Nanobody substitutions against a Pontibacter actiniarum sugar-binding protein

A loop tryptophan, with phenylalanine and tyrosine nearby, marks the binding site on this sugar-binding protein from Pontibacter actiniarum. The structures and binding effects described here, however believable, are computed rather than measured.

Target sequence, possibly one domain of the protein: MYTAPNLITIVSKENLDDYNGHPNKREIILENGLVKQKITYDDAYFWSYTDTIDYYYDAARRLQRTRQRTKHYVIERNYAFDAKGNLRSILGEKKDRYDNTVVGTTEEHFGGYDDKPNPLKGICLWQDLLYLTLSANNFTSYSYRGDKGFRDITWTLAYDENGNADFSK

Starting nanobody: EVQLVESGGGQVETGGSLRLSCQASGSISGALILAWFRQRPGKEREFVATIELLRETETYGSSVKGRFTISRDNAKSTVYLQMNSLKPEDTAVYYCYAVFGGAQSWGQGTQVTVSS

Predicted starting complex, target first:
Amino acid sequence: MYTAPNLITIVSKENLDDYNGHPNKREIILENGLVKQKITYDDAYFWSYTDTIDYYYDAARRLQRTRQRTKHYVIERNYAFDAKGNLRSILGEKKDRYDNTVVGTTEEHFGGYDDKPNPLKGICLWQDLLYLTLSANNFTSYSYRGDKGFRDITWTLAYDENGNADFSK
Amino acid sequence: EVQLVESGGGQVETGGSLRLSCQASGSISGALILAWFRQRPGKEREFVATIELLRETETYGSSVKGRFTISRDNAKSTVYLQMNSLKPEDTAVYYCYAVFGGAQSWGQGTQVTVSS
């Protein structure tokens, strides 16, 4: 993997073998230490148009909105935080890329925050698990409303004598 | 700490199948991410498969898509990786990985060897 100050490129070597035809390439573009854009390519025969995510921040450098362009859709997501820096909601709108017809909306809500540091904050995960990395603390409730129906999930967190999460109880 | 213990690895011929298991020391019903990674000889640890609990999304690495299936059984606190149509290139140590609110854990790994 080669990096420059404002560019991180990840190429999977498994996709470079002569039997599978193409690498899976991702580019992460940074601006002032923040992720500005992520581009994922179909690598063998078409190097663009698979997925592009643009990231927009408020004056406090907190993620405010993303715009994701896929082959068929444009997905806008708006992020809302509470005063403690914990993500409270993600509101999504999905449109057909070519005629701008709204094809779906989503609402995600996060709650039940503890007062312990989130160990995933600021970590670049291998998959698009961005929503797990944004909050200062750890959530224990999640709700989803959208095209896939409704889901409400809650759980409990327990902590060992060192303050680390312990779910074995 | 959450403990994860993999099993079900072994030697298999090209075209064969194996099912890996990952036993957690506690409940996995509150997990945010359950995943498998692998490390092939001389290579970096690489992504294989994941379940994202909250969005109910399964994602696979491009080299295993269509051949491998990740699943879970919350009652048994177990994560599975069903590996079909195995190739010599799938030879690796396979690691279970889990993320919970406030913690993450890796298993110690189980060896899978695919002979030609």

Numbering is sequential along each chain, not by an antibody scheme. Each variant is made from, and compared with, the parent, the best design so far.

1. Problem: Does G101S make the binder less effective at binding the target? Solution: No, it is predicted to be more effective. Gly101, in the binder's CDR3, only grazes target Asn138, Leu157 and Ala165. Serine hydrogen-bonds to the backbone of target Phe139 and rests against Trp155, probably anchoring the loop with little added bulk. This variant becomes the parent.

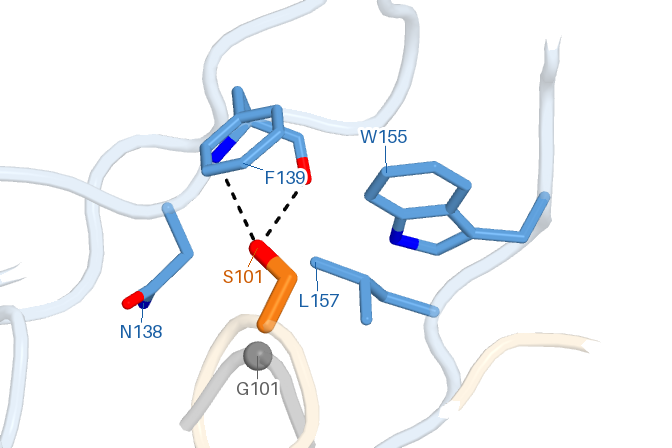
G101S, old residue in gray and new in orange, with target Asn138, Phe139, Trp155 and Leu157 in blue. These views use one predicted model apiece and draw its polar contacts as dashes; some don't hold up in repeat predictions, and the text doesn't count them.

2. Problem: Does E56P loosen the binder's hold? Solution: No, the predicted hold is about the same. Glu56, in CDR2, makes a salt bridge with target Arg151 and a backbone hydrogen bond to Lys148. Proline gives up both but still lies against Arg151, suggesting that these bonds add little overall. The parent stays.

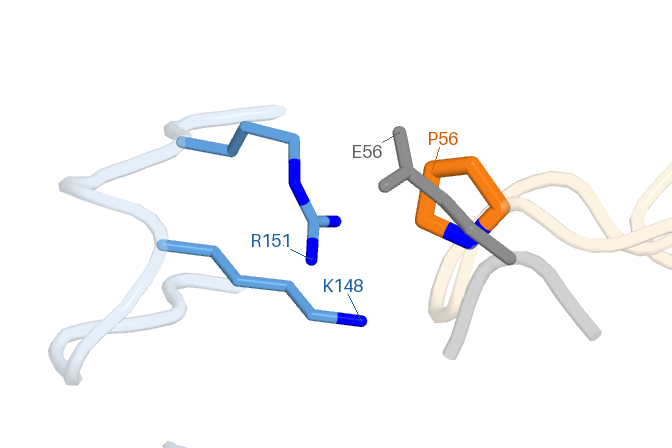
E56P with target Lys148 and Arg151.

3. Problem: Does the E52D, F100W variant weaken or strengthen the association? Solution: It greatly strengthens the modelled association. In CDR2, the shorter Asp52 keeps glutamate's hydrogen bond to target Tyr131 while leaving Leu129. In CDR3, Trp100 meets target Phe167 as phenylalanine does, but with a broader ring. Either could help, and this variant cannot apportion credit. Both are carried forward.

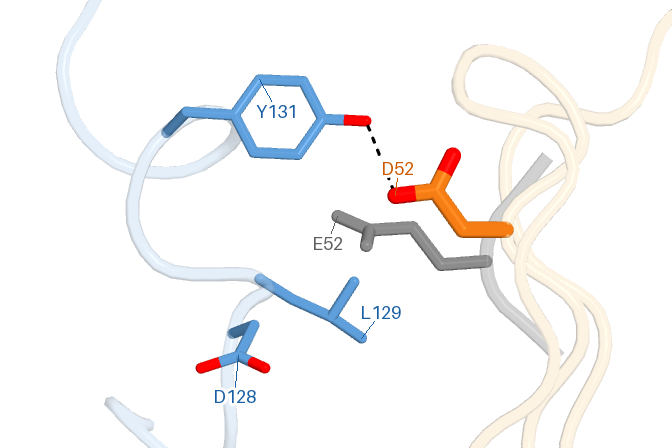
E52D with target Asp128, Leu129 and Tyr131.

4. Problem: If we make G26S and R55L, do we lose affinity? Solution: Yes, predicted affinity falls sharply. In CDR1, Ser26 adds a hydrogen bond to the backbone of target Phe167, which glycine hardly reaches. In CDR2, Leu55 bonds to target Arg151 through its backbone but loses arginine's salt bridge with Glu108 and contact with Tyr131. Those losses are the likelier cause, though the substitutions are not separated. Neither is kept.

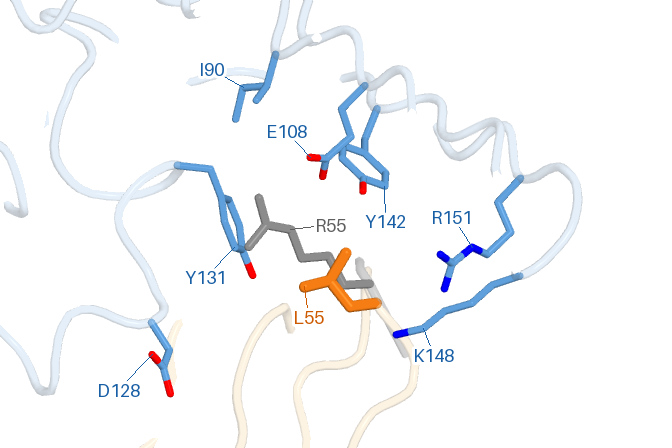
R55L with target Glu108, Tyr131 and Arg151 among the surrounding residues.

5. Problem: Is G26W a gain or a loss for binding? Solution: Seemingly a wash, by the prediction. Tryptophan spreads over target Ala165 through Ser168, where glycine makes scant contact, but binder Val2 and Ala103 lose Phe167. The ring may simply trade one set of contacts for another. The parent stays.

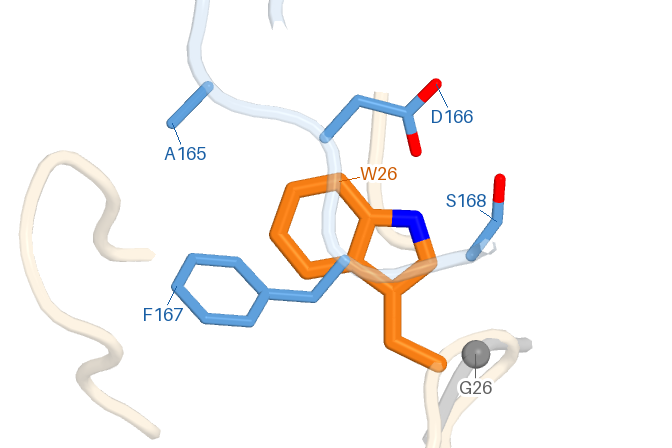
G26W with target Ala165, Asp166, Phe167 and Ser168.

6. Problem: Do L53R and W100F render the binder less effective? Solution: No, it is computed to be about equally effective. In CDR2, Arg53 brushes target Ile153 and lacks leucine's backbone hydrogen bond to Arg151, while binder Arg55 gains such a bond. Phe100 remains against target Phe167. The substitutions could be neutral or could cancel, and the pair is not kept.

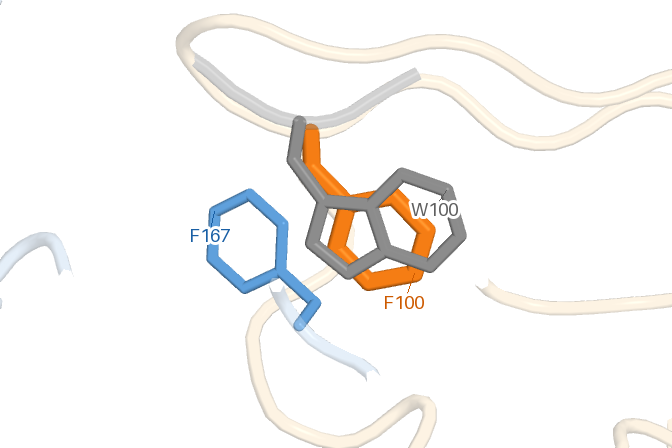
W100F with target Phe167.

7. Problem: May I ask whether S101M reduces the binder's hold? Solution: Yes, the predicted hold is much reduced. Methionine contacts target Asn138, Phe139 and Leu157 but cannot make serine's hydrogen bond. Binder Gly102 also loses its bond to Asn138, and binder Leu32 leaves Phe139, so the bulk appears to unsettle its neighbours. Serine stays.

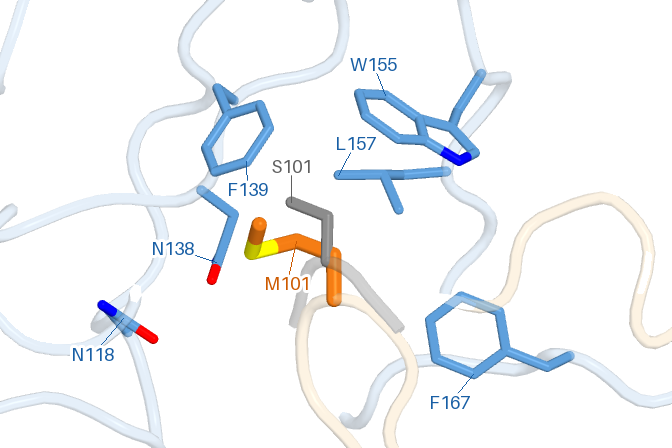
S101M with target Asn138, Phe139, Trp155 and Leu157 among the residues drawn.

8. Problem: Does L32Y weaken or strengthen the association? Solution: Neither, in the model. Like leucine, this CDR1 tyrosine sits against target Phe139 and Trp155, and it adds contact with Leu132 and a hydrogen bond to the Phe139 backbone. Binder Ser101, however, shifts from Trp155 to Leu157, perhaps offsetting the additions. The parent stays.

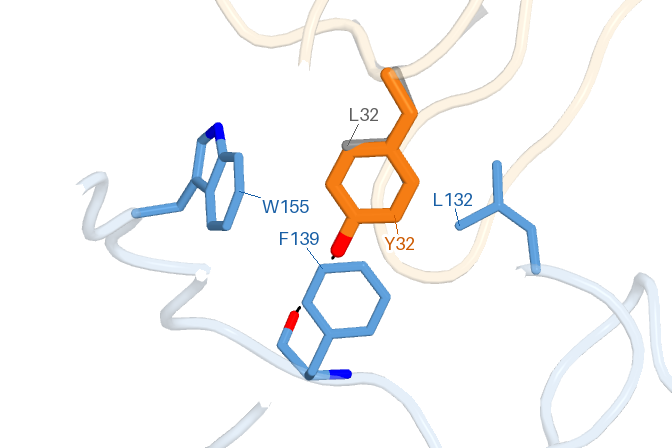
L32Y with target Leu132, Phe139 and Trp155.

9. Problem: If we make S101G, do we lose affinity? Solution: Yes, predicted affinity falls. Glycine gives up the hydrogen bond to target Phe139 and only skims Trp155. This reversal agrees with the first variant and supports a role for serine's hydroxyl. Serine stays.

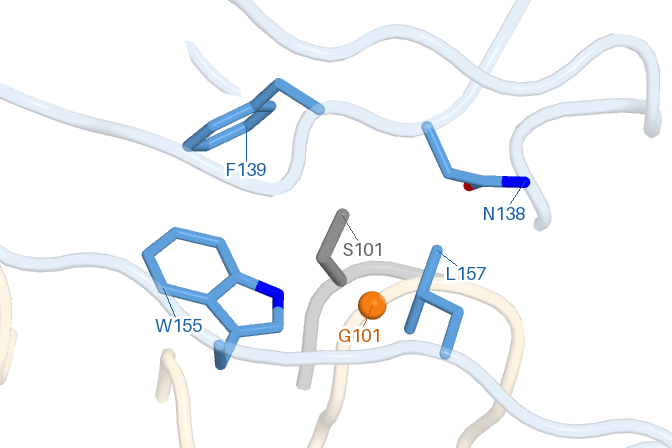
S101G with target Asn138, Phe139, Trp155 and Leu157.

10. Problem: Is the L53P, G102T variant a gain or a loss? Solution: The prediction is a large loss. Pro53 has no stable target contact. Thr102, in CDR3, meets target Tyr159 and Ala165 but lacks glycine's backbone bond to Asn138. The binder shifts, its Leu32 leaving Phe139 and Trp155 and its Ser101 losing the hydrogen bond. Both substitutions restrict the backbone, so either could be responsible. Neither is kept.

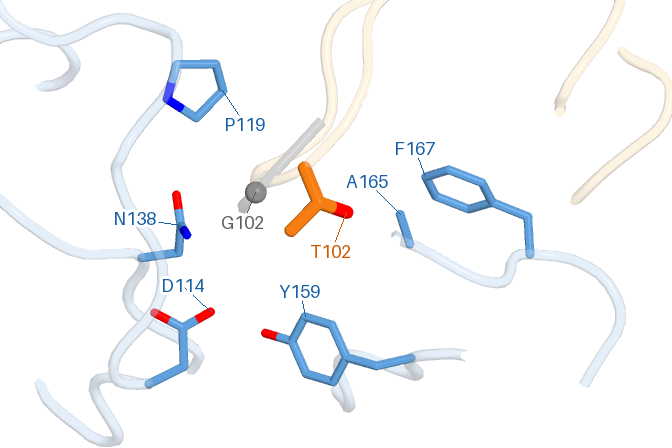
G102T with target Asn138, Tyr159 and Ala165 among the residues drawn.

11. Problem: Does R55D make the binder less effective? Solution: Yes, far less effective by prediction. Arg55 pairs with target Glu108 and leans on Tyr131, despite the like charge of nearby Arg77. With aspartate, no reliable binding arrangement emerges, so new contacts cannot be described. A short acidic side chain plausibly forfeits the packing and repels Glu108. Arginine stays.

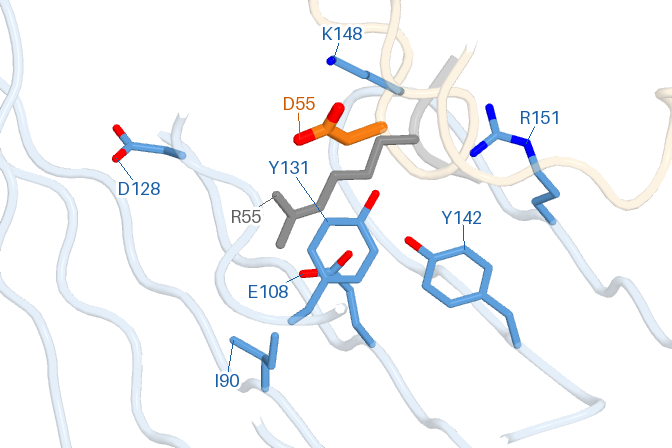
R55D with target Glu108, Tyr131 and Arg151 among the surrounding residues.

12. Problem: Do Y97F and S101R loosen the binder's hold? Solution: Yes, the modelled hold is much looser. Tyr97, at the base of CDR3, lightly touches target Leu120, whereas phenylalanine finds no lasting contact. Arg101 lies against target Phe139, Trp155 and Leu157 without serine's hydrogen bond, and the binder shifts. This pair alone cannot assign blame, and it is dropped.

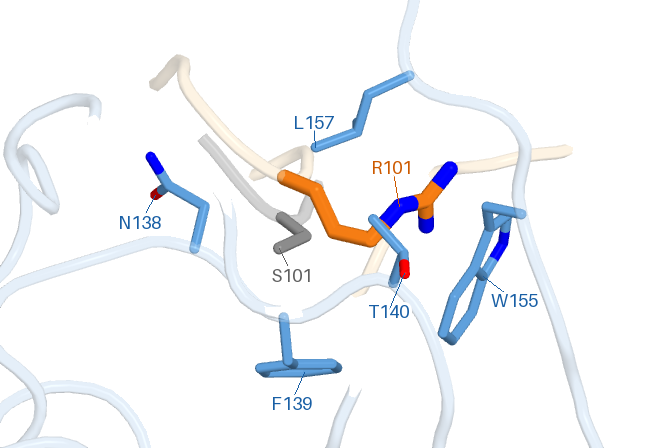
S101R with target Asn138, Phe139, Thr140, Trp155 and Leu157.

13. Problem: Does S101R alone weaken or strengthen the association? Solution: It greatly weakens the predicted association, even without Y97F. Arginine reaches target Phe139, Trp155, Leu157 and Phe167 but again lacks the bond to the Phe139 backbone. As with methionine, a long side chain seems too large here, and arginine also brings charge into hydrophobic surroundings. Serine stays.

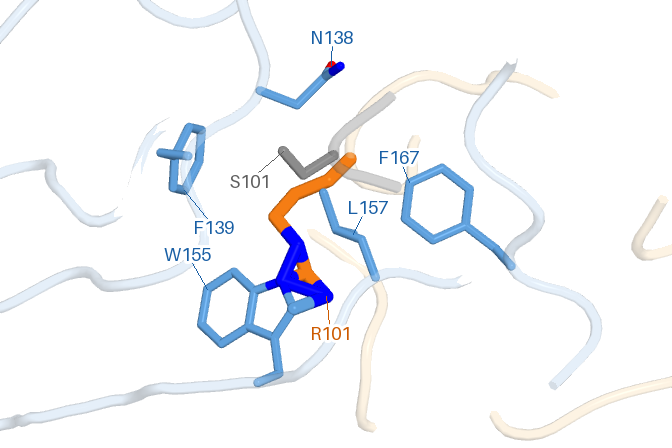
S101R with target Asn138, Phe139, Trp155, Leu157 and Phe167.

14. Problem: If we make I33V and D52T, do we lose affinity? Solution: Yes, computed affinity drops steeply. In CDR1, the smaller Val33 keeps target Leu129 but loses Leu132. Thr52 merely grazes Leu129, giving up aspartate's hydrogen bond and packing with target Tyr131. Both losses could matter, and neither substitution is kept.

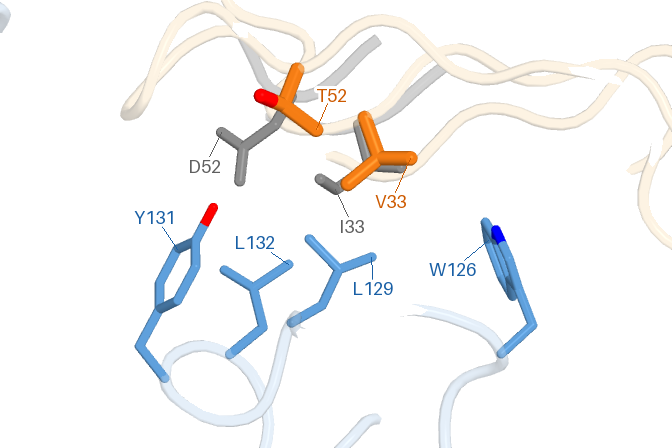
I33V and D52T with target Trp126, Leu129, Tyr131 and Leu132.

15. Problem: Would you call D52W a gain or a loss for binding? Solution: Seemingly a large predicted loss. The model cannot place this variant with confidence, so its contacts are unknown. Tryptophan is probably too bulky and cannot imitate the carboxylate that bonds to target Tyr131. Aspartate stays.

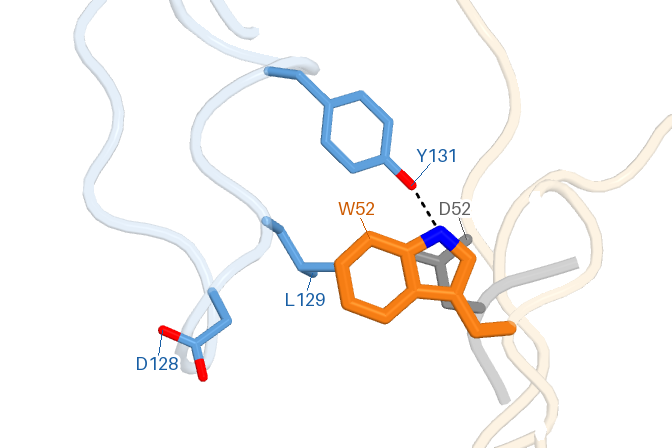
D52W with target Asp128, Leu129 and Tyr131.

16. Problem: Do L54E and R55Q render the binder less effective? Solution: Yes, it is expected to be far less effective. The parent's Leu54, in CDR2, nestles among target Tyr131, Phe139, Tyr142 and Trp155. The variant binds in a different orientation, with Glu54 near the like charge of target Asp128 and Gln55 against Arg26 and Gln127. Losing the hydrophobic anchor, the Glu108 salt bridge or both could explain this. Neither substitution is kept.

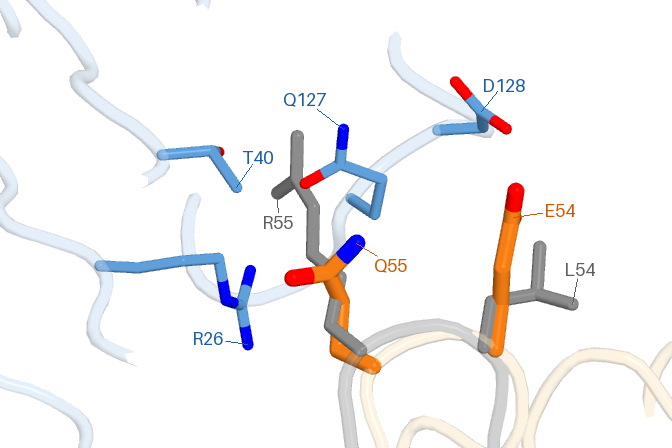
L54E and R55Q, with the old binder laid onto the new pose, near target Arg26, Thr40, Gln127 and Asp128.

17. Problem: Does L53R alone reduce the binder's hold? Solution: No, the predicted hold becomes firmer. Arginine only brushes target Ile153 and lacks leucine's backbone bond to Arg151, so its own contacts do not explain the gain. Elsewhere, binder Ile33 moves from target Leu129 to Trp126, and binder Phe37 and Trp106 gain Leu125. Since L53R with W100F gives no gain, tryptophan appears preferable at binder position 100. This variant becomes the parent.

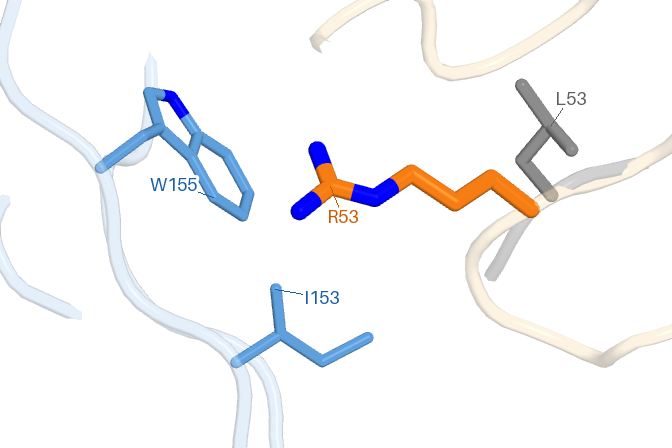
L53R with target Ile153 and Trp155.

The best design overall carries E52D, L53R, F100W and G101S. It is predicted to bind far better than the start, with a confidently modelled interface.

Final sequence: EVQLVESGGGQVETGGSLRLSCQASGSISGALILAWFRQRPGKEREFVATIDRLRETETYGSSVKGRFTISRDNAKSTVYLQMNSLKPEDTAVYYCYAVWSGAQSWGQGTQVTVSS

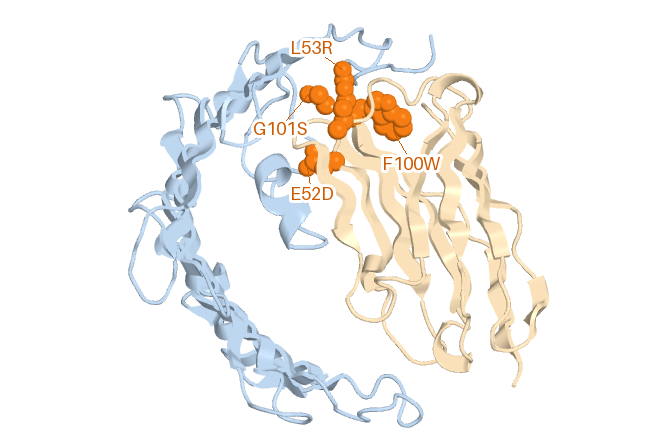
The final complex, target in pale blue and binder in pale orange, with side chains that differ from the start as orange spheres.

The predictions favor a binder that covers the target's aromatic residues and secures them with a few well-placed polar contacts. Around target Phe139 and Trp155, they favor hydrophobic side chains at binder positions 32 and 54, and a small hydrogen-bonding serine at 101, followed by glycine. Target Tyr131 suits a carboxylate at binder position 52, and Glu108 a long, positive arginine at 55. Binder Trp100 covers target Phe167, while binder Ile33 and framework aromatics cover the Leu125 and Trp126 patch. Arginine is favored at 53, apparently indirectly.

The substitutions tried alone at binder positions 26, 32 and 56 change predicted binding little, even when they add contacts. The predictions argue against long side chains at 101, tryptophan at 52 and aspartate at 55. On the weaker evidence of paired substitutions, they also discourage charge at 54, uncharged residues at 55, trimming 33 and 52 together, and stiffening the backbone at 53 and 102.